Biochemist: A lone tryptophan sits among several arginines at this site on our target, an ABM domain-containing protein.

The target sequence is MERVRVIRLLRVREGREADFVASYQGVLDRAVRFPGHLGEQLCRSVDDPTRWLLTSEWESLESVRKWRTDPDHTALVEPMNACLHDDRWTAVFKVRDMAAR

Our 65-residue minibinder starts as MEFITDSDVDKLNKEEAKIALKEQEEYLEELEEKYKKNPSAYRDDLQMFQIFFSVAKEKLEEKIQ

This is the structural model for those sequences.
């Protein structure tokens, strides 16, 4: 199975940054233990502080499906999502190896 | 099963693939309507389903043809 990278471009509501980071910690704690999760980063734009990037790598698209359909997922992410504008975007990419290896 | 993968599709015969494609299209329509009524609640679910469905749809259509 091919590894995949999930990209989430987010906009955090003004005044909700601390709540967003705190609630993200709970999501991260669960995600890093979830089968097939390979790591992630939360990043903030250097020139637009309302823009954030959440990116993660997974063993396969199947792993992402299991994460997204886990029965606890909606309740887990709800406090984090409450800090976000609807101006957000998700994409999934297949990871392409360089020559090697 | 709203989120099917290539692996799920591989297990289907032609008639099952026709049924699955119709069910996936109906679920997408349902999510689109929910999104229209409550964008903040359904934006992530709709986007993620669209990604999975685009992959599955191509393979389902190949099975049907």
């Amino acid at each position: 199975m091919e590894r995949v990278r999930v990209i989430r471009l987010l906009r955090v509501r003004e005044g909700r940054e601390a709540d967003f980071v705190a609630s993200y910690q709970g999501v991260l704690d669960r995600a890093v233990r979830f089968p097939g999760h390979l790591g992630e980063q939360l990043c903030r734009s250097v020139d637009d502080p309302t823009r954030w990037l959440l990116t993660s790598e997974w063993e396969s698209l199947e792993s992402v499906r299991k994460w997204r359909t886990d029965p606890d997922h909606t309740a887990l992410v709800e406090p984090m999502n409450a800090c976000l504008h609807d101006d957000r975007w998700t994409a999934v990419f297949k990871v392409r190896d360089m020559a090697a290896r | 099963m709203e989120f099917i993968t290539d692996s799920d599709v591989d297990k289907l015969n032609k008639e099952e693939a026709k049924i699955a494609l119709k069910e996936q299209e109906e679920y997408l329509e349902e999510l689109e309507e929910k999104y229209k009524k409550n964008p903040s609640a359904y934006r992530d679910d709709l986007q993620m389903f669209q990604i999975f469905f685009s992959v599955a749809k191509e393979k389902l259509e190949e099975k049907i043809q």

How do they meet?

Structural biologist: The binder's third helix lies across the site, with its Gln47 against that tryptophan, Trp89. Its opening loop and first helix reach target Arg65. Every structure and binding outcome here is computed, not measured.

Biochemist: The first round mutates the binder's third helix. Should F52W be avoided?

Structural biologist: Yes, predicted binding drops. Phe52 rests against target Leu61, Val64 and Arg65, whereas the tryptophan variant cannot be placed reliably. The larger ring may not fit.

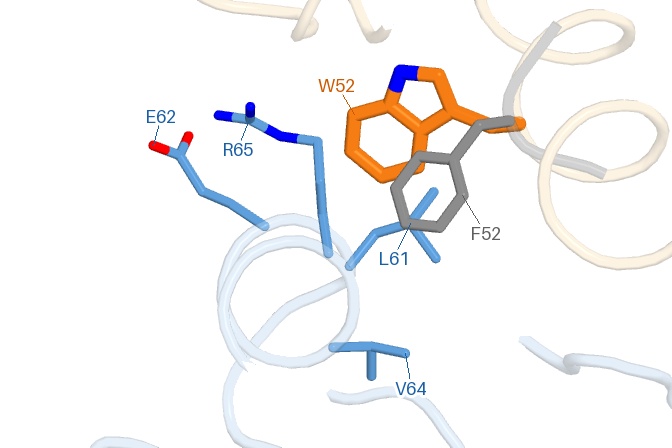
F52W beside target Leu61, Val64 and Arg65, with the old side chain gray, the new one orange and target residues blue. These views use one predicted model apiece and draw its polar contacts as dashes; the text goes by what most predictions agree on, which may be fewer bonds.

Biochemist: Judge F3D with F52E: does binding drop?

Structural biologist: Yes, it is predicted to drop, and the pose becomes uncertain. Binder Phe3 normally covers target Arg65 and Thr69. Replacing both rings with carboxylates probably sacrifices nonpolar packing, though I cannot apportion the blame.

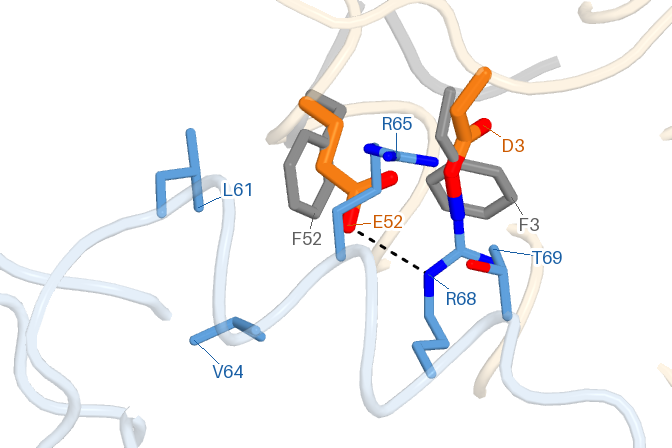
F3D and F52E near target Leu61, Val64, Arg65 and Thr69.

Biochemist: Classify binding after S40H with F52I: increased, decreased or unchanged?

Structural biologist: About unchanged in the prediction. Ser40 only grazes target Asp86 and Arg88, while His40 hydrogen-bonds to both and to Asn81. Ile52 keeps target Leu61 and Arg65 but loses Val64. A gain and a loss may cancel, and the starting design remains the parent sequence.

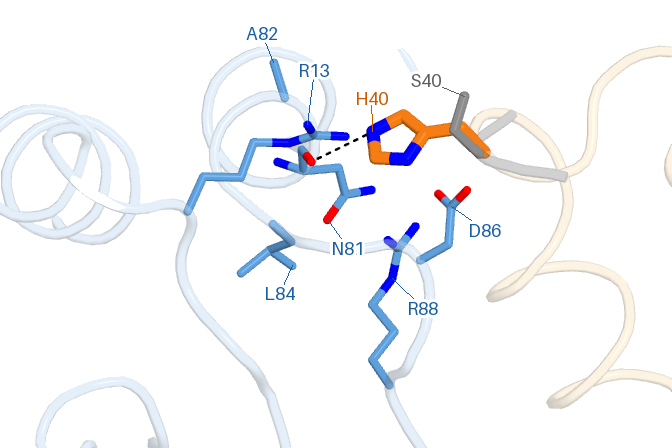
S40H near target Asn81, Asp86 and Arg88.

Biochemist: Should D8L with M48Q be avoided?

Structural biologist: Yes, modelled binding falls steeply. In the parent sequence, Asp8 forms a salt bridge with target Arg65, and Met48 leans on target Arg68. Losing either could matter, but the variant has no dependable pose to inspect.

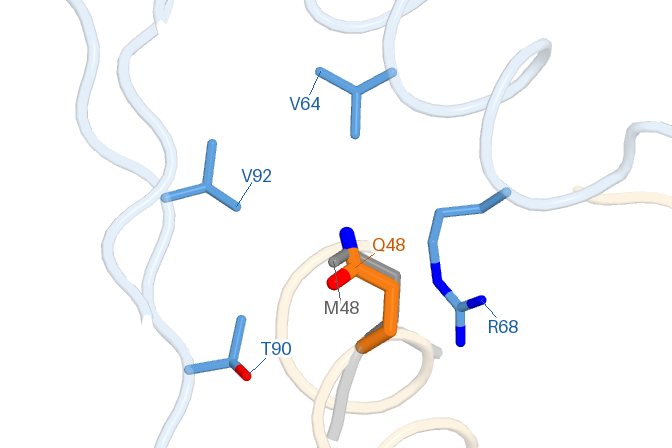
M48Q, laid onto the earlier design's pose, near target Val64, Arg68, Thr90 and Val92.

Biochemist: Judge E2P with T5V, in the opening loop: does binding drop?

Structural biologist: No, predicted binding climbs, and both mutations are kept. Neither residue at position 2 touches the target steadily, and Val5 meets target Arg65 as threonine does. The contacts explain little, and neither mutation can claim the credit.

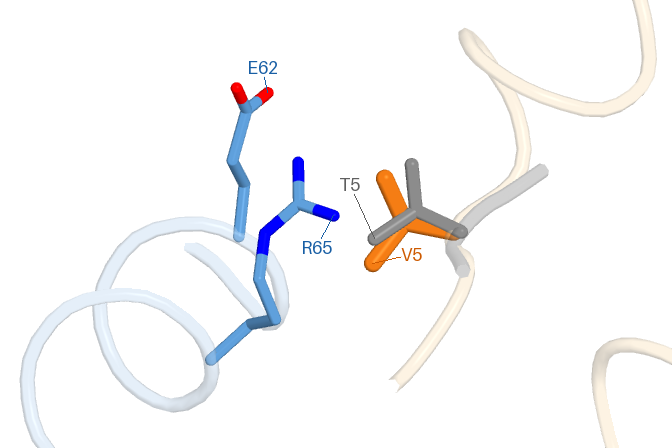
T5V beside target Glu62 and Arg65.

Biochemist: How would you classify S40Y with Q47V?

Structural biologist: Predicted binding decreases, with no trustworthy pose. Besides touching Trp89, binder Gln47 hydrogen-bonds to target Thr90 and the Arg88 backbone. Valine's side chain cannot do that, although the bulky tyrosine may also contribute.

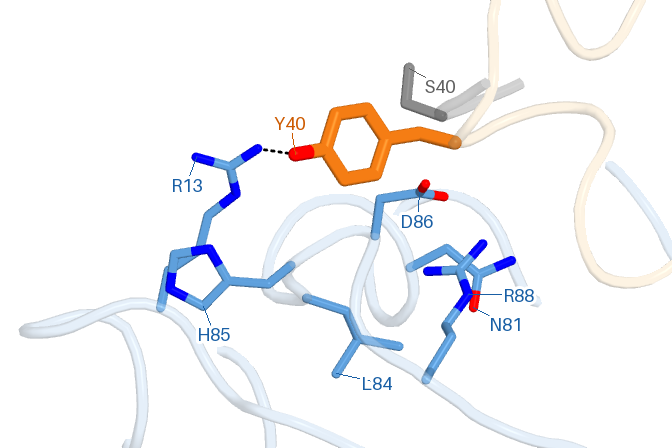
S40Y near target Asn81, Asp86 and Arg88.

Biochemist: Should F3W be avoided?

Structural biologist: No, it boosts predicted binding and joins the parent sequence. Like phenylalanine, Trp3 lies against target Arg65 and Thr69, with a backbone hydrogen bond to Arg65. Its broader ring may cover them better. Binder Met1 also reaches target Thr69, and binder Met48 reaches target Val92.

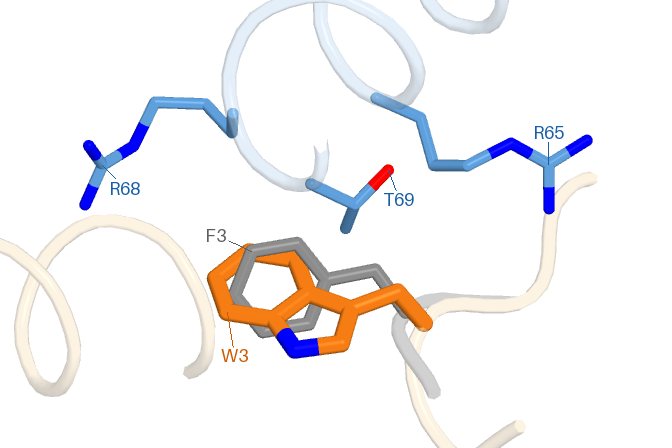
F3W beside target Arg65, Arg68 and Thr69.

Biochemist: Judge S40H on its own: does binding drop?

Structural biologist: No, it climbs in the prediction, so His40 stays. Serine merely brushes target Arg88. Histidine nestles against target Asp86 and hydrogen-bonds to it and to the Asn81 backbone, while its own backbone bonds to Arg88. That apparently outweighs a lost hydrogen bond between binder Tyr35 and target Asp86.

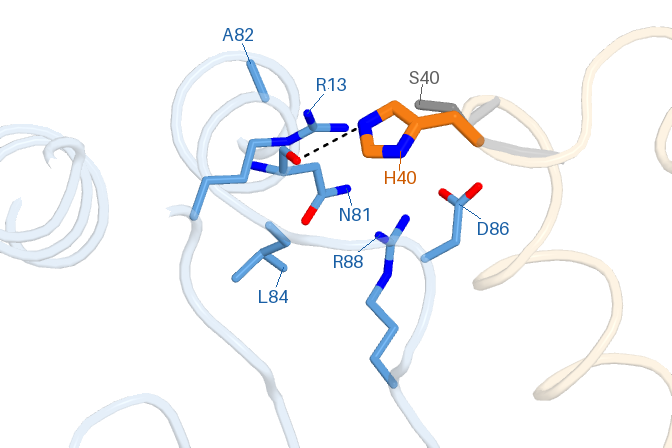
S40H among target Asn81, Leu84, Asp86 and Arg88.

Biochemist: Is binding increased, decreased or unchanged by F52I with V55E?

Structural biologist: Increased, as modelled, and both carry forward. Val55 has no stable contact, but Glu55 touches target Leu61 and forms a salt bridge with Lys94. Ile52 again gives up target Val64, and binder Ser7 gains a hydrogen bond to target Glu62. The new charge pair is a plausible cause, though this round does not isolate it.

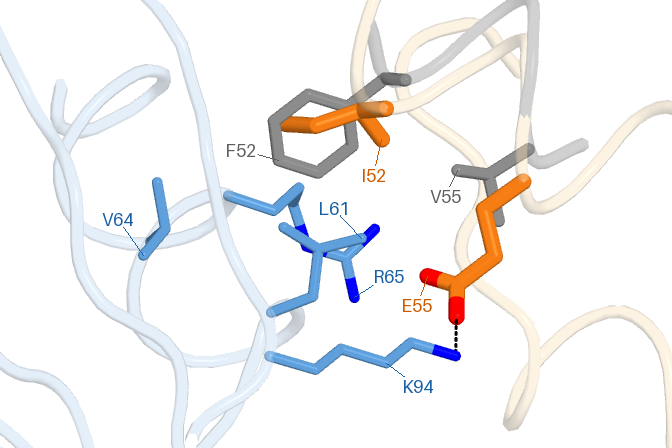
F52I and V55E near target Leu61, Val64, Arg65 and Lys94.

Biochemist: Should M48Q alone be avoided?

Structural biologist: Yes, predicted binding drops sharply. Met48 now sits among target Val64, Arg68 and Val92. Glutamine hydrogen-bonds to Arg68 but leaves both valines, and binder Gln47 loses bonds to target Arg88 and Thr90. A polar amide seems a poor substitute for methionine on this greasy patch.

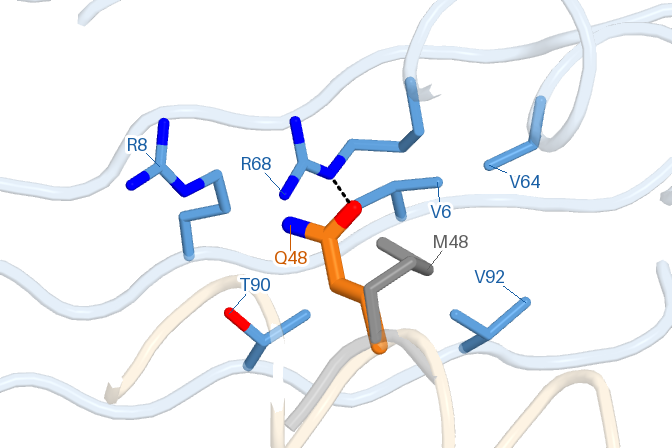
M48Q among target Val64, Arg68, Thr90 and Val92.

Biochemist: Judge the V5W variant: does binding drop?

Structural biologist: Yes, the computed drop is large. Val5 tucks against target Glu62 and Arg65, while the variant finds no convincing placement. Tryptophan may simply be too big here.

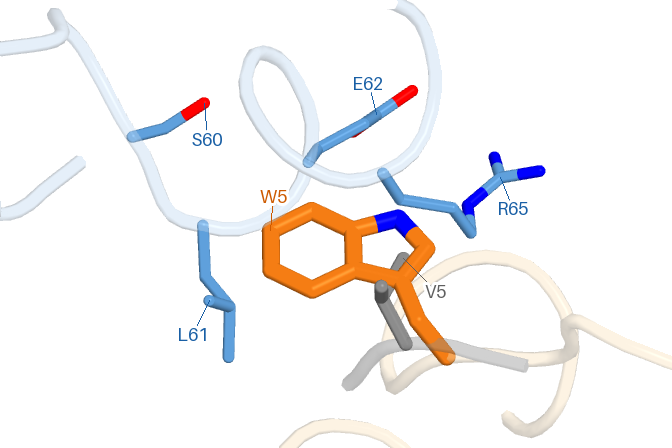
V5W near target Leu61, Glu62 and Arg65.

Biochemist: And how do you classify V5H?

Structural biologist: Predicted binding is greatly decreased. His5 touches target Leu61 and Glu62, bonding to the latter's backbone, but abandons Arg65. Binder Asp8 loses its salt bridge, and binder Ser7 and Asp44 lose hydrogen bonds, suggesting that the ring unsettles the wider interface.

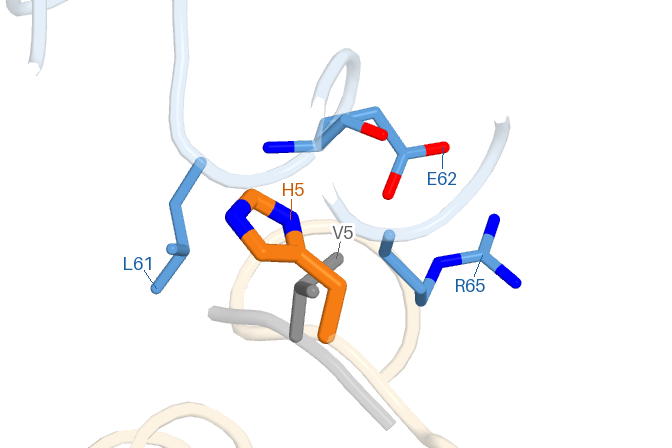
V5H near target Leu61, Glu62 and Arg65.

Biochemist: Should D8R, in the first helix, be avoided?

Structural biologist: Yes, binding is expected to fall a long way. The salt bridge to target Arg65 gives way to two neighbouring positive charges, which presumably repel. Binder Ser7 and Gln47 lose hydrogen bonds too.

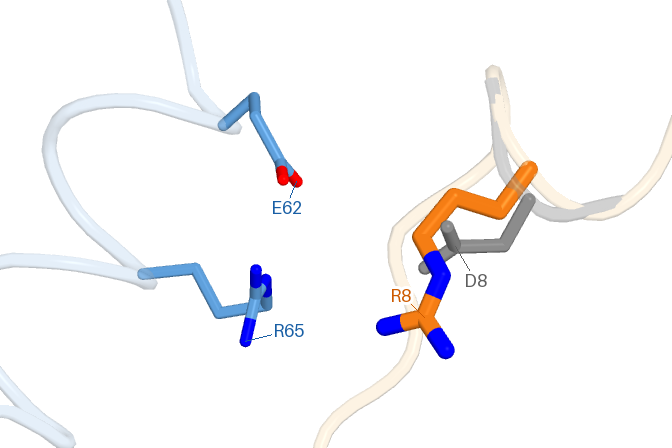
D8R beside target Glu62 and Arg65.

Biochemist: Judge H40Y: does binding drop?

Structural biologist: Yes, modelled binding drops. Tyr40 bonds to the backbone of target Asn81 and Ala82 but lacks histidine's links to Asp86 and Arg88. Binder Arg43 and Gln47 also lose their bonds to the Arg88 backbone. The longer side chain seems less suited to this target loop.

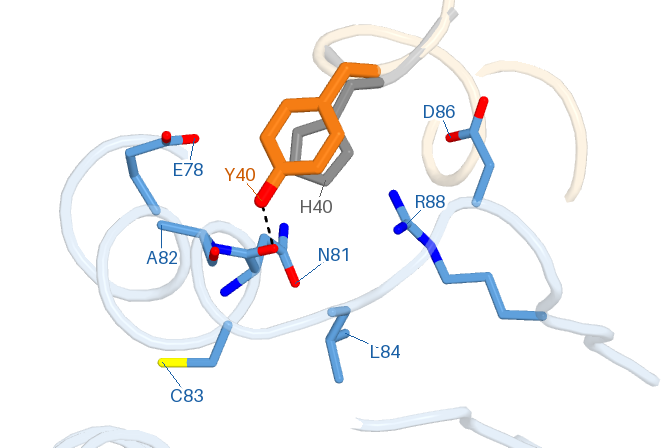
H40Y near target Asn81, Ala82, Asp86 and Arg88.

Biochemist: Classify R43D, in the third helix: increased, decreased or unchanged?

Structural biologist: Heavily decreased, by prediction. Arg43 lies along target Asp86 and Arg88 and hydrogen-bonds to their backbones. Asp43 makes no lasting contact, and binder His40 loses its hydrogen bonds as well. Aspartate is probably too short, and target Asp86 may repel it.

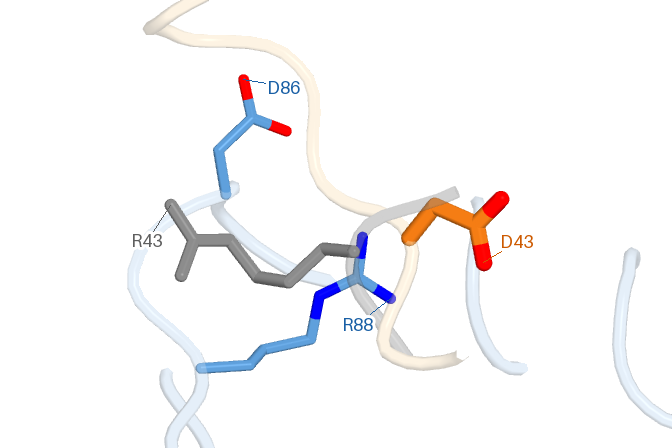
R43D beside target Asp86 and Arg88.

Biochemist: Should V5I be avoided?

Structural biologist: Yes, predicted binding falls markedly. Ile5 retains valine's contacts with target Glu62 and Arg65, but binder Ser7 loses its bond to Glu62, and binder Glu55 slips off target Leu61. The extra carbon may shift the binder, though the contacts hardly explain so large a loss.

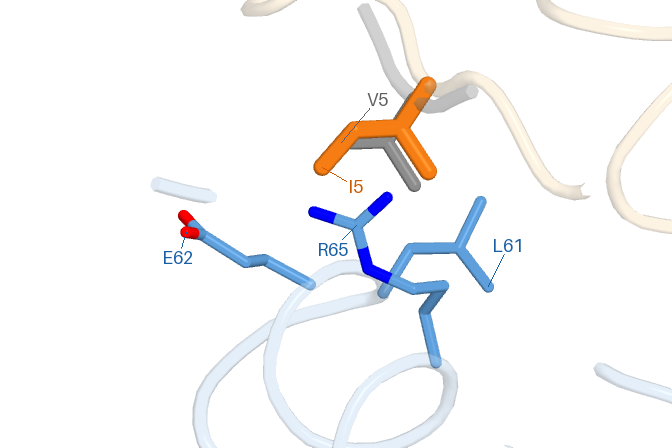
V5I near target Leu61, Glu62 and Arg65.

Biochemist: Judge D44G: does binding drop?

Structural biologist: Yes, severely in the prediction. Asp44 forms salt bridges with target Arg8 and Arg88 and a hydrogen bond with Asn81. Glycine keeps only the backbone bond to target Arg68. Lost charge pairing is the likely cause, and glycine may also loosen the helix.

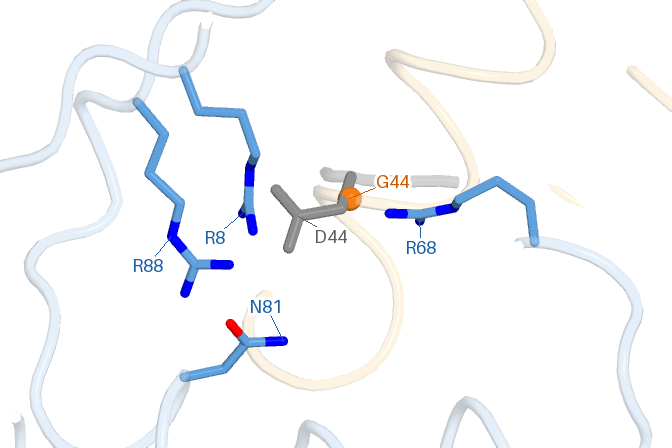
D44G among target Arg8, Arg68, Asn81 and Arg88.

Biochemist: Which design comes out best?

Structural biologist: The one carrying E2P, F3W, T5V, S40H, F52I and V55E. Its modelled interface is confident, and it is predicted to bind far better than the start.

Its sequence is MPWIVDSDVDKLNKEEAKIALKEQEEYLEELEEKYKKNPHAYRDDLQMFQIIFSEAKEKLEEKIQ

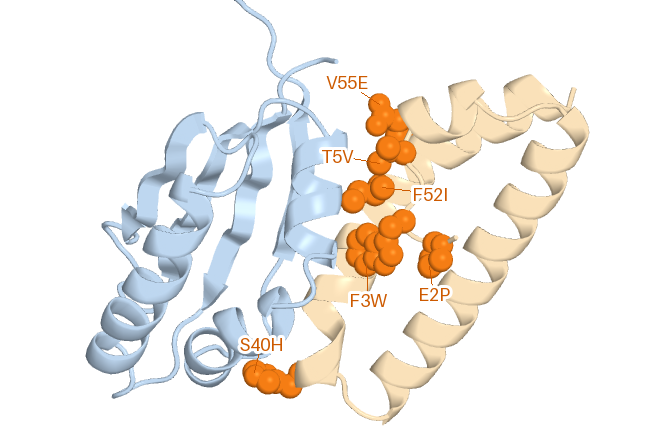
The final complex, with the target pale blue, the binder pale orange and side chains that differ from the start as orange spheres.

Biochemist: So what does this target want from a binder?

Structural biologist: The predictions favor acids facing its positive charges: binder Asp8 at target Arg65, binder Asp44 at target Arg8 and Arg88, and probably binder Glu55 at target Lys94. Along the target's stretch from Asn81 to Thr90, they favor hydrogen bonding from binder His40, Arg43 and, less certainly, Gln47.

For packing, they favor a binder with a broad tryptophan at 3, a compact valine at 5, a flexible, nonpolar methionine at 48, and phenylalanine or isoleucine at 52. They weigh against anything larger than valine at 5, tyrosine at 40, glutamine at 48, tryptophan at 52, reversed charges at 8 or 43, and stripping the carboxylate from 44.